Side-chain swaps in a minibinder against a MarR family regulator

The target is a MarR family transcriptional regulator from Spirochaetia.

Target sequence: MYTDKNLGEQLLTTLDACNAQIQATFTELLEPYDLTLTEYRALQILWTEDGLASKQLARKLGKEGSSITPMVKSLEEKHFVQRRENPADARSACVFLTEKGKQARIPARTLDGQLLACLKHSGSLQEADLYTLLRLLDKALISLRT

Starting binder sequence: EEELIRQIPEELRPEARRILAEIRKDMRESGRPGIPSREIRRKIWDLGMKMDDRSVDPFEELVEQAILEN

Predicted structure:
Amino acid sequence: MYTDKNLGEQLLTTLDACNAQIQATFTELLEPYDLTLTEYRALQILWTEDGLASKQLARKLGKEGSSITPMVKSLEEKHFVQRRENPADARSACVFLTEKGKQARIPARTLDGQLLACLKHSGSLQEADLYTLLRLLDKALISLRT
Amino acid sequence: EEELIRQIPEELRPEARRILAEIRKDMRESGRPGIPSREIRRKIWDLGMKMDDRSVDPFEELVEQAILEN
Repeated sequence: MYTDKNLGEQLLTTLDACNAQIQATFTELLEPYDLTLTEYRALQILWTEDGLASKQLARKLGKEGSSITPMVKSLEEKHFVQRRENPADARSACVFLTEKGKQARIPARTLDGQLLACLKHSGSLQEADLYTLLRLLDKALISLRT
Repeated sequence: EEELIRQIPEELRPEARRILAEIRKDMRESGRPGIPSREIRRKIWDLGMKMDDRSVDPFEELVEQAILEN
């Protein structure tokens, strides 16, 4: 069988499918917490670097600045963040975590274990396999960006 | 298990134990293995909101173990 003939296409197709399913699973895990996946990713960035201008937050999310305005407004309405004047540019708002937003980092760490349990529950994937996968993906990223 | 529970604040341990028992029951009775019910996931979050960095890691590990136990 010539299964390796289209290895590049097989990699693309399989990675797309895995990513889509992981995102769908994580979205389901987040549903009881009143967070979308994009909102969660924004919080993850802010937990590392609070007070980012909207443009900086969009860039770190890999999105255009105008596309995240509804998501930031949603987070503000849910009391995870508040927008304040940008000290470097009075016309650009900075996004700051509220106390609720800061504390949410703590229970969010249980989401990692829940995702891992989803991956391991059938028994076909062991923790060692997941570490190997991560290492190989990291090597691929380095190769593609160099 | 008991070593991880000791790392959780004493006042939170009874609720943590109840949640773990609910997870185990749900995994045995649910048609959807690997993901606790919505209600249980909410309880996990709510308890985590009362924790700090030191206590949440052992709690996360206990939750994962409870989900994977049959």

All structures and binding effects here come from computation, not measurement.

The first mutant of the binder is I44Q+W45N+M49Y+F59Y. Binder Ile44 and Phe59 rest on target Thr110, Trp45 lies against target Tyr33, Ala104, Pro107 and Ala108, and Met49 touches target Gln103, Ala104 and Pro107. The prediction marks this set as strongly affinity-reducing. No reliable pose emerges, plausibly because polar amides replace two hydrophobic packing residues.

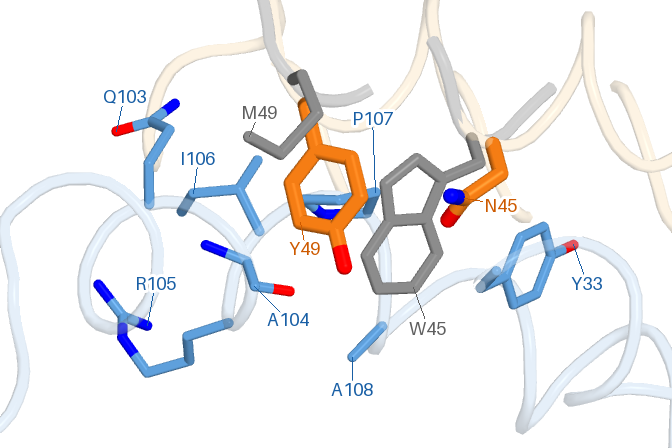
W45N+M49Y laid onto the earlier pose near target Tyr33, Gln103 and Pro107, with old side chains gray, new ones orange and target residues blue. Dashes in these pictures mark polar contacts in a single prediction; the text goes by what most predictions agree on, which may be fewer bonds.

In M49A+Q65A+I67L, binder Met49 starts out hydrogen-bonded through its backbone to target Gln103, Gln65 has no lasting contact, and Ile67 touches target Ala117. If tested, this mutant should come out ahead of the starting design, and it is carried forward. Ala49 keeps only target Pro107, while Leu67 reaches target Gln114 as well as Ala117. Leucine's shape may fit better, though no swap is isolated.

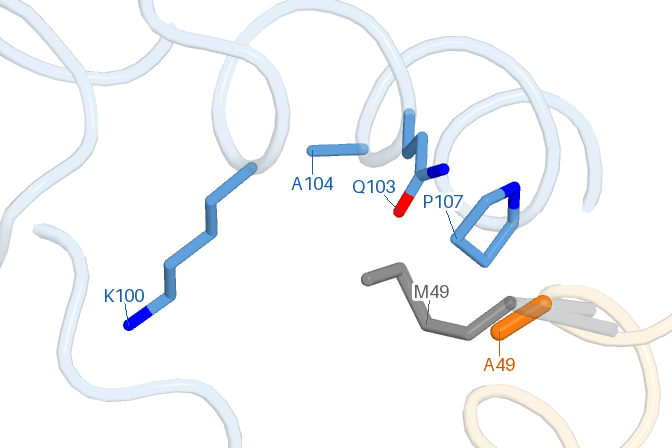
M49A beside target Gln103, Ala104 and Pro107.

R41E+D53H+D57N+E64D alters four charged binder residues. Arg41 hydrogen-bonds with target Glu28 and Tyr33, while Asp53, Asp57 and Glu64 pair with target Arg105, Arg109 and Lys120, respectively. Predicted binding drops far below the best design so far. The complex has no dependable arrangement, probably because two acids are neutralized and a new one faces target Glu28.

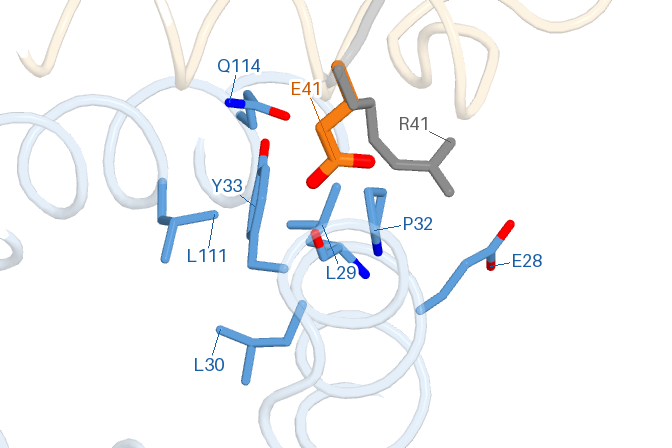
R41E laid onto the earlier pose near target Glu28, Pro32 and Tyr33.

R32G+R41H+D53Y+N70D revisits binder Arg41 and Asp53, adding Arg32, which pairs with target Glu28, and the free-lying Asn70. The change greatly decreases the binder's computed affinity. No convincing pose remains, and losing charged partners for two target helices at once is a likely cause.

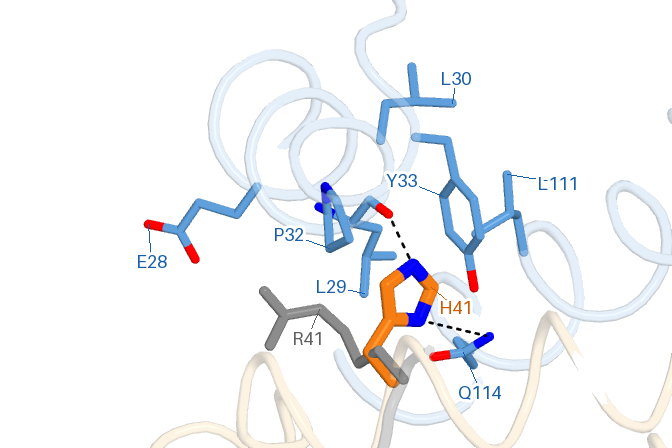
R41H with target Glu28, Pro32 and Tyr33.

D53E+E61R sits in the binder's fourth helix, where Asp53 pairs with target Arg105 and Glu61 has no regular partner. Frankly, this mutant looks like a wash in the model, and it is not kept. Glu53 preserves the salt bridge and adds packing against target Ile106, while Arg61 finds nothing to hold.

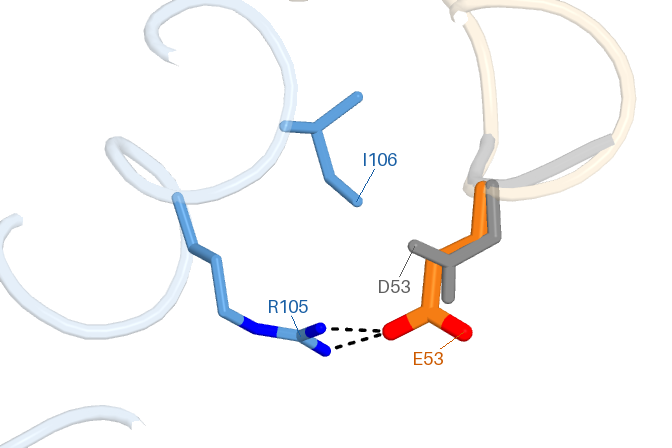
D53E beside target Arg105 and Ile106.

In G34M+P36Y+A49I+L68T, binder loop residues Gly34 and Pro36 initially graze target Gln114, Ala49 touches target Pro107, and Leu68 covers target Ala117, Lys120 and His121. With these swaps, the modelled complex weakens severely and has no clear pose. The bulkier loop may not fit, or threonine may cover too little of leucine's patch.

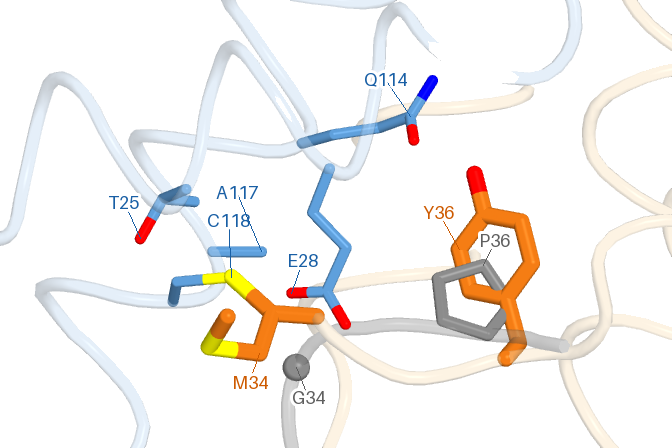
G34M+P36Y near target Gln114, Ala117 and Cys118.

P36Y+I44N+D53L+E64F changes the same binder proline, along with Ile44 on target Thr110 and the acids paired with target Arg105 and Lys120. The computed verdict is strongly affinity-reducing. The binder cannot be placed with confidence, perhaps because hydrophobic side chains cannot replace salt bridges and asparagine packs poorly where isoleucine sat.

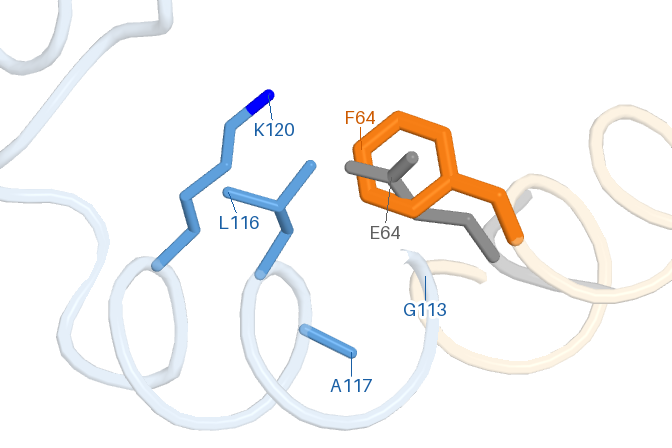
E64F near target Leu116, Ala117 and Lys120.

I35R+D53E+E60S+E61R combines the earlier pair with swaps at binder Ile35, which touches target Glu28, Leu29 and Cys118, and Glu60, which lies on target Thr110 and Gly113, close to Asp112. In a test, it should beat the best design so far, and all four swaps are kept. Arg35 pairs with target Glu28, Ser60 hydrogen-bonds to the target backbone at Arg109 and Gly113, and Arg61 now reaches target Glu127. Since D53E+E61R alone is neutral, the gain seems to need I35R, E60S or both, which would add an attraction and remove a repulsion, respectively.

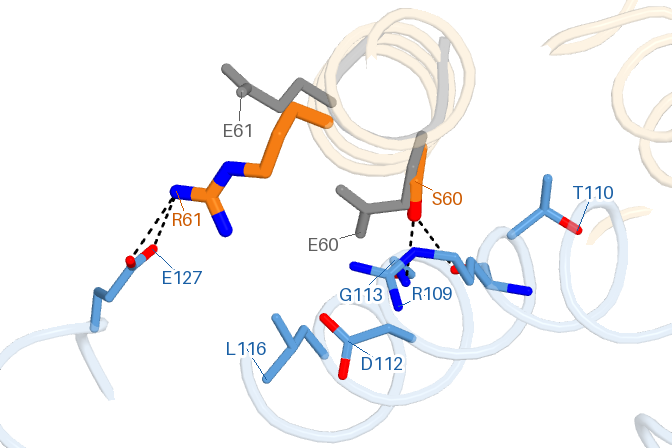
E60S+E61R with target Arg109, Asp112, Gly113 and Glu127.

I44H+R61Y+L68M replaces the binder residues that meet target Thr110, Glu127 and the patch around His121, respectively. Expected binding falls steeply. His44 hydrogen-bonds to target Thr110, but Tyr61 loses the salt bridge and Met68 lets go of target His121. Binder Phe59 and Ser60 also lose contacts, suggesting that the fourth helix sits less well.

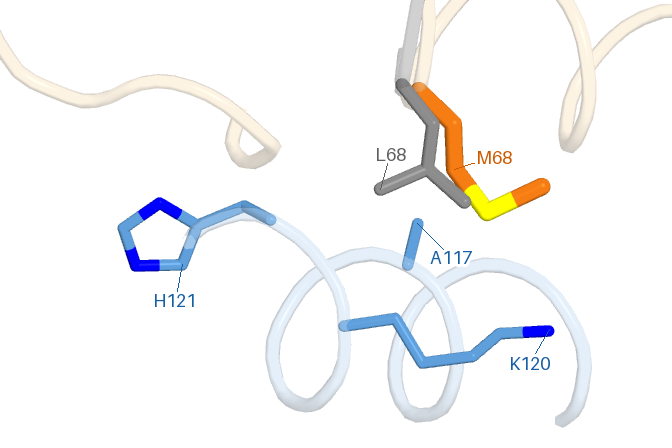
L68M beside target Ala117, Lys120 and His121.

G31K+G34A replaces two glycines in the binder's loop. Gly31 makes no persistent contact, and Gly34 only brushes target Gln114, Ala117, Cys118 and His121. This change increases the binder's predicted affinity and is carried forward. Ala34 settles against target Ala117, Cys118 and His121, while Lys31 stays free. The added methyl probably fills a small gap, though either swap could also stiffen the loop.

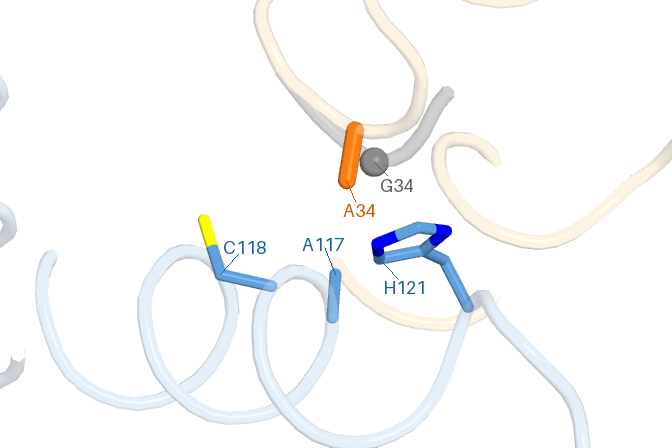
G34A with target Ala117, Cys118 and His121.

In R42K+R54P+S60A+R61E, binder Arg42 and Ser60 begin with hydrogen bonds to the target backbone, Arg61 pairs with target Glu127, and Arg54 is unengaged. As modelled, the mutant looks like a step backward. Lys42 merely skims target Pro32 and Tyr33, Ala60 rests on target Thr110, and Glu61 has no partner. Those lost polar contacts may explain it, as may proline in a helix.

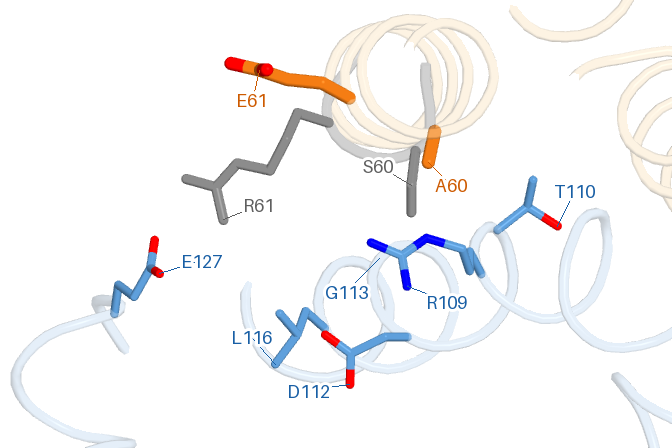
S60A+R61E near target Arg109, Thr110, Gly113 and Glu127.

P33E+G48D+S60D+L67K involves binder Pro33 on target His121, Gly48 just grazing target Ile106, Pro107 and Thr110, the hydrogen-bonding Ser60, and Leu67 on target Gln114 and Ala117. Owing to these swaps, the complex is predicted to weaken greatly. No firm pose results. Charges likely suit these close-packed sites poorly, and Asp60 would put an acid back near target Asp112.

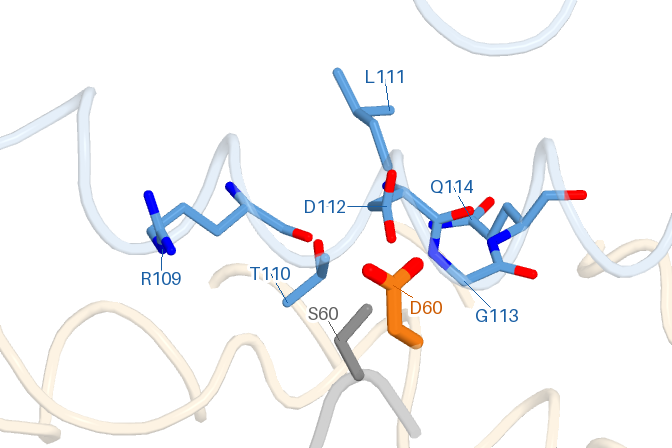
S60D laid onto the earlier pose near target Arg109, Asp112 and Gly113.

V56D+R61D+L68V changes binder Val56, which leans on target Ile106 and Arg109, together with Arg61 and Leu68, partners of target Glu127 and Lys120. The prediction here is sharply affinity-reducing. Asp56 hardly reaches target Arg109, Asp61 forms no salt bridge, and Val68 loses target Lys120. All three sit in the fourth helix, so their losses may compound.

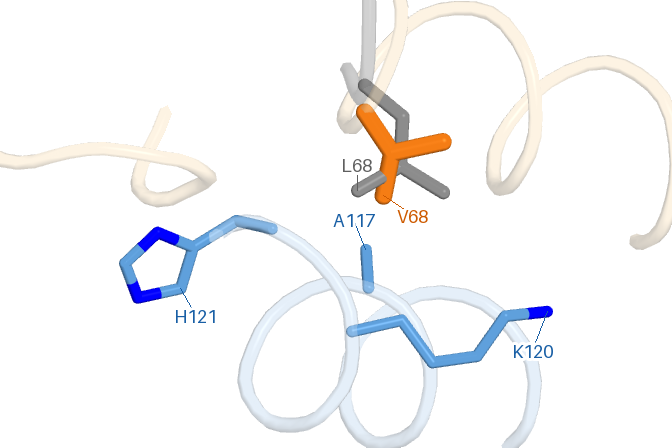
L68V with target Ala117, Lys120 and His121.

W45L+L68E swaps binder Trp45, now on target Tyr33, Pro107 and Ala108, and Leu68, on target Ala117, Lys120 and His121. If tested, it should finish far behind the best design so far. Leu45 touches target Tyr33 and Ile106 only, and Glu68 pairs with target Lys120 but loses His121. The new salt bridge apparently cannot repay the lost packing.

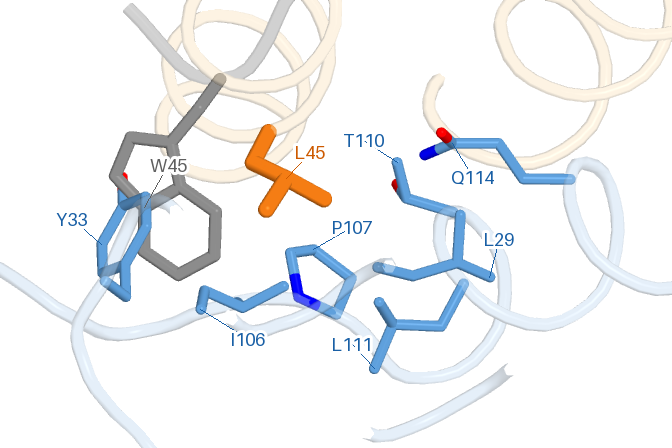
W45L among target Tyr33, Ile106 and Pro107.

R42I+W45M+G48F+L68Y alters those same two binder positions, plus Arg42, bonded to the backbone of target Pro32, and Gly48, near target Pro107. Computed binding drops heavily, leaving no trustworthy pose. A phenyl ring may find no room where glycine faces the target helix, and methionine lacks tryptophan's broad face.

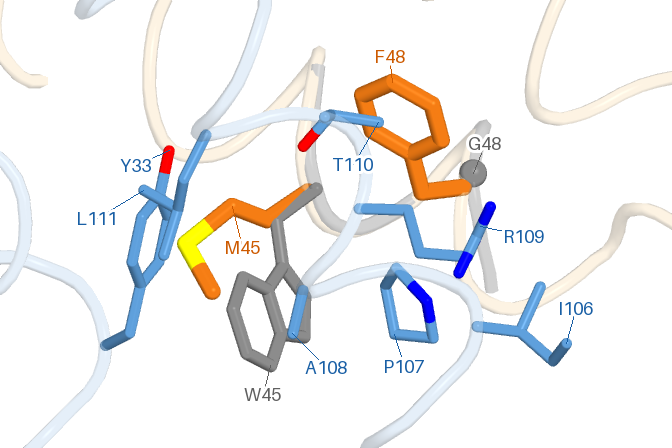
W45M+G48F laid onto the earlier pose near target Tyr33, Pro107 and Thr110.

R38N+R41Y+W45M runs along the binder's third helix, where Arg38 pairs with target Glu31, Arg41 hydrogen-bonds with target Glu28 and Tyr33, and Trp45 lies against that tyrosine. The change greatly lowers the binder's expected affinity. No settled pose appears, plausibly because so much of the grip around the target's Pro32 loop goes at once.

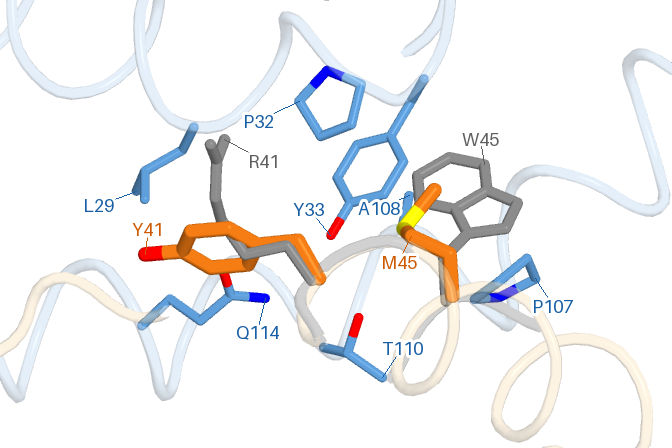
R41Y+W45M laid onto the earlier pose near target Pro32, Tyr33 and Pro107.

In R38L+E53R+F59Y+R61K, the outgoing binder residues meet target Glu31, the Arg105 and Arg109 pair, Thr110 and Glu127, respectively. Honestly, the prediction looks like a long step backward. The pose is uncertain, but Arg53 would probably be repelled by the two target arginines, and Leu38 cannot form a salt bridge.

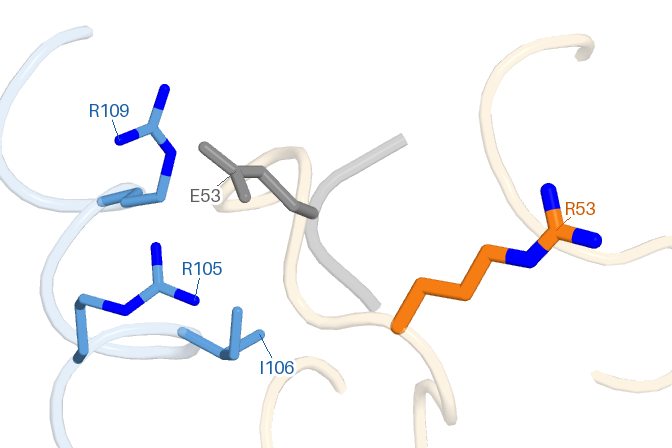
E53R laid onto the earlier pose near target Arg105, Ile106 and Arg109.

A34V+V56I+L67V exchanges aliphatic residues at binder Ala34, on target Ala117, Cys118 and His121, Val56, on target Ile106 and Arg109, and Leu67, on target Gln114 and Ala117. With these swaps, the modelled complex becomes much weaker. Val34 loses target Ala117 and Val67 loses target Gln114, while Ile56 keeps the same partners. Such modest contact changes do not fully explain so large a drop.

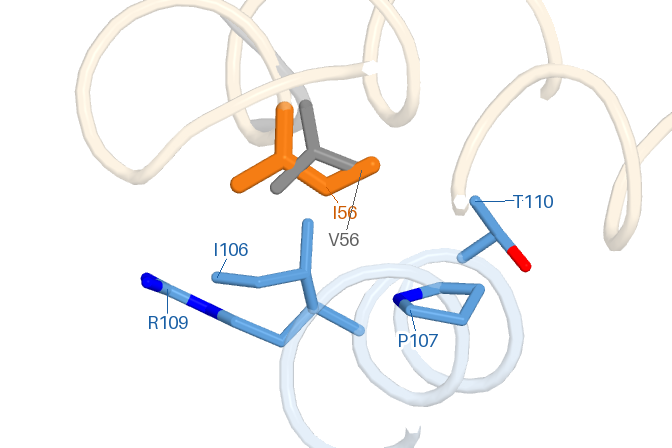
V56I beside target Ile106 and Arg109.

A34W+R42I+S60R+E64R changes binder Ala34 on target Cys118, the backbone-binding Arg42 and Ser60, and Glu64, which pairs with target Lys120 but lies near Glu127. The set is computed to be strongly affinity-reducing. Trp34 keeps alanine's partners and Ile42 only packs against target Pro32. Arg64 takes target Glu127 from binder Arg61 and gives up target Lys120, while Arg60 sits beside target Arg109, where repulsion is likely.

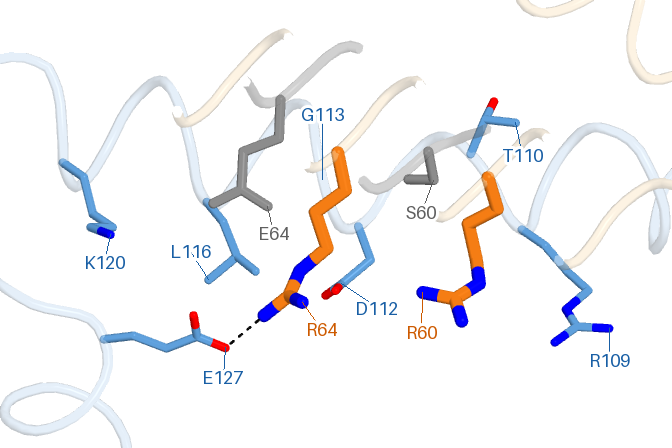
S60R+E64R with target Arg109, Asp112, Lys120 and Glu127.

The best design overall carries G31K+G34A+I35R+M49A+D53E+E60S+E61R+Q65A+I67L. It is predicted to bind far better than the start, with a confidently modelled interface.

Final binder sequence: EEELIRQIPEELRPEARRILAEIRKDMRESKRPARPSREIRRKIWDLGAKMDERSVDPFSRLVEAALLEN

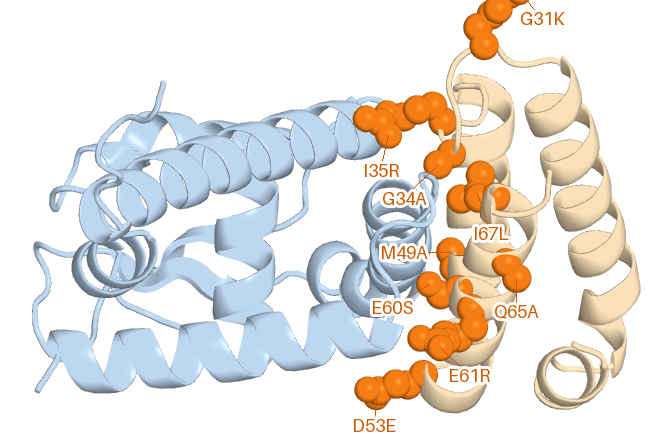
The whole final complex, with the target pale blue, the binder pale orange and side chains that differ from the start as orange spheres.

The predictions favor a binder with well-fitted hydrophobic contacts: Trp45 against target Tyr33, Pro107 and Ala108, Ile44 and Phe59 on target Thr110, Val56 on target Ile106, and leucines at 67 and 68 around target Ala117. Where the chains approach closely, they favor small binder residues, namely Ala34, Gly48, Ala49 and a hydrogen-bonding Ser60.

Around that packing, they favor matched charges. Binder arginines at 32, 35 and 38 face target Glu28 and Glu31, and those at 41 and 42 hydrogen-bond around the target's Pro32 loop. Binder acids at 53, 57 and 64 meet target Arg105, Arg109 and Lys120, and binder Arg61 meets target Glu127. Because the swaps come in groups, these individual preferences are inferences, but the predictions argue against reversing those charges, shrinking binder Trp45 or the two leucines, and putting bulk or charge into the small positions.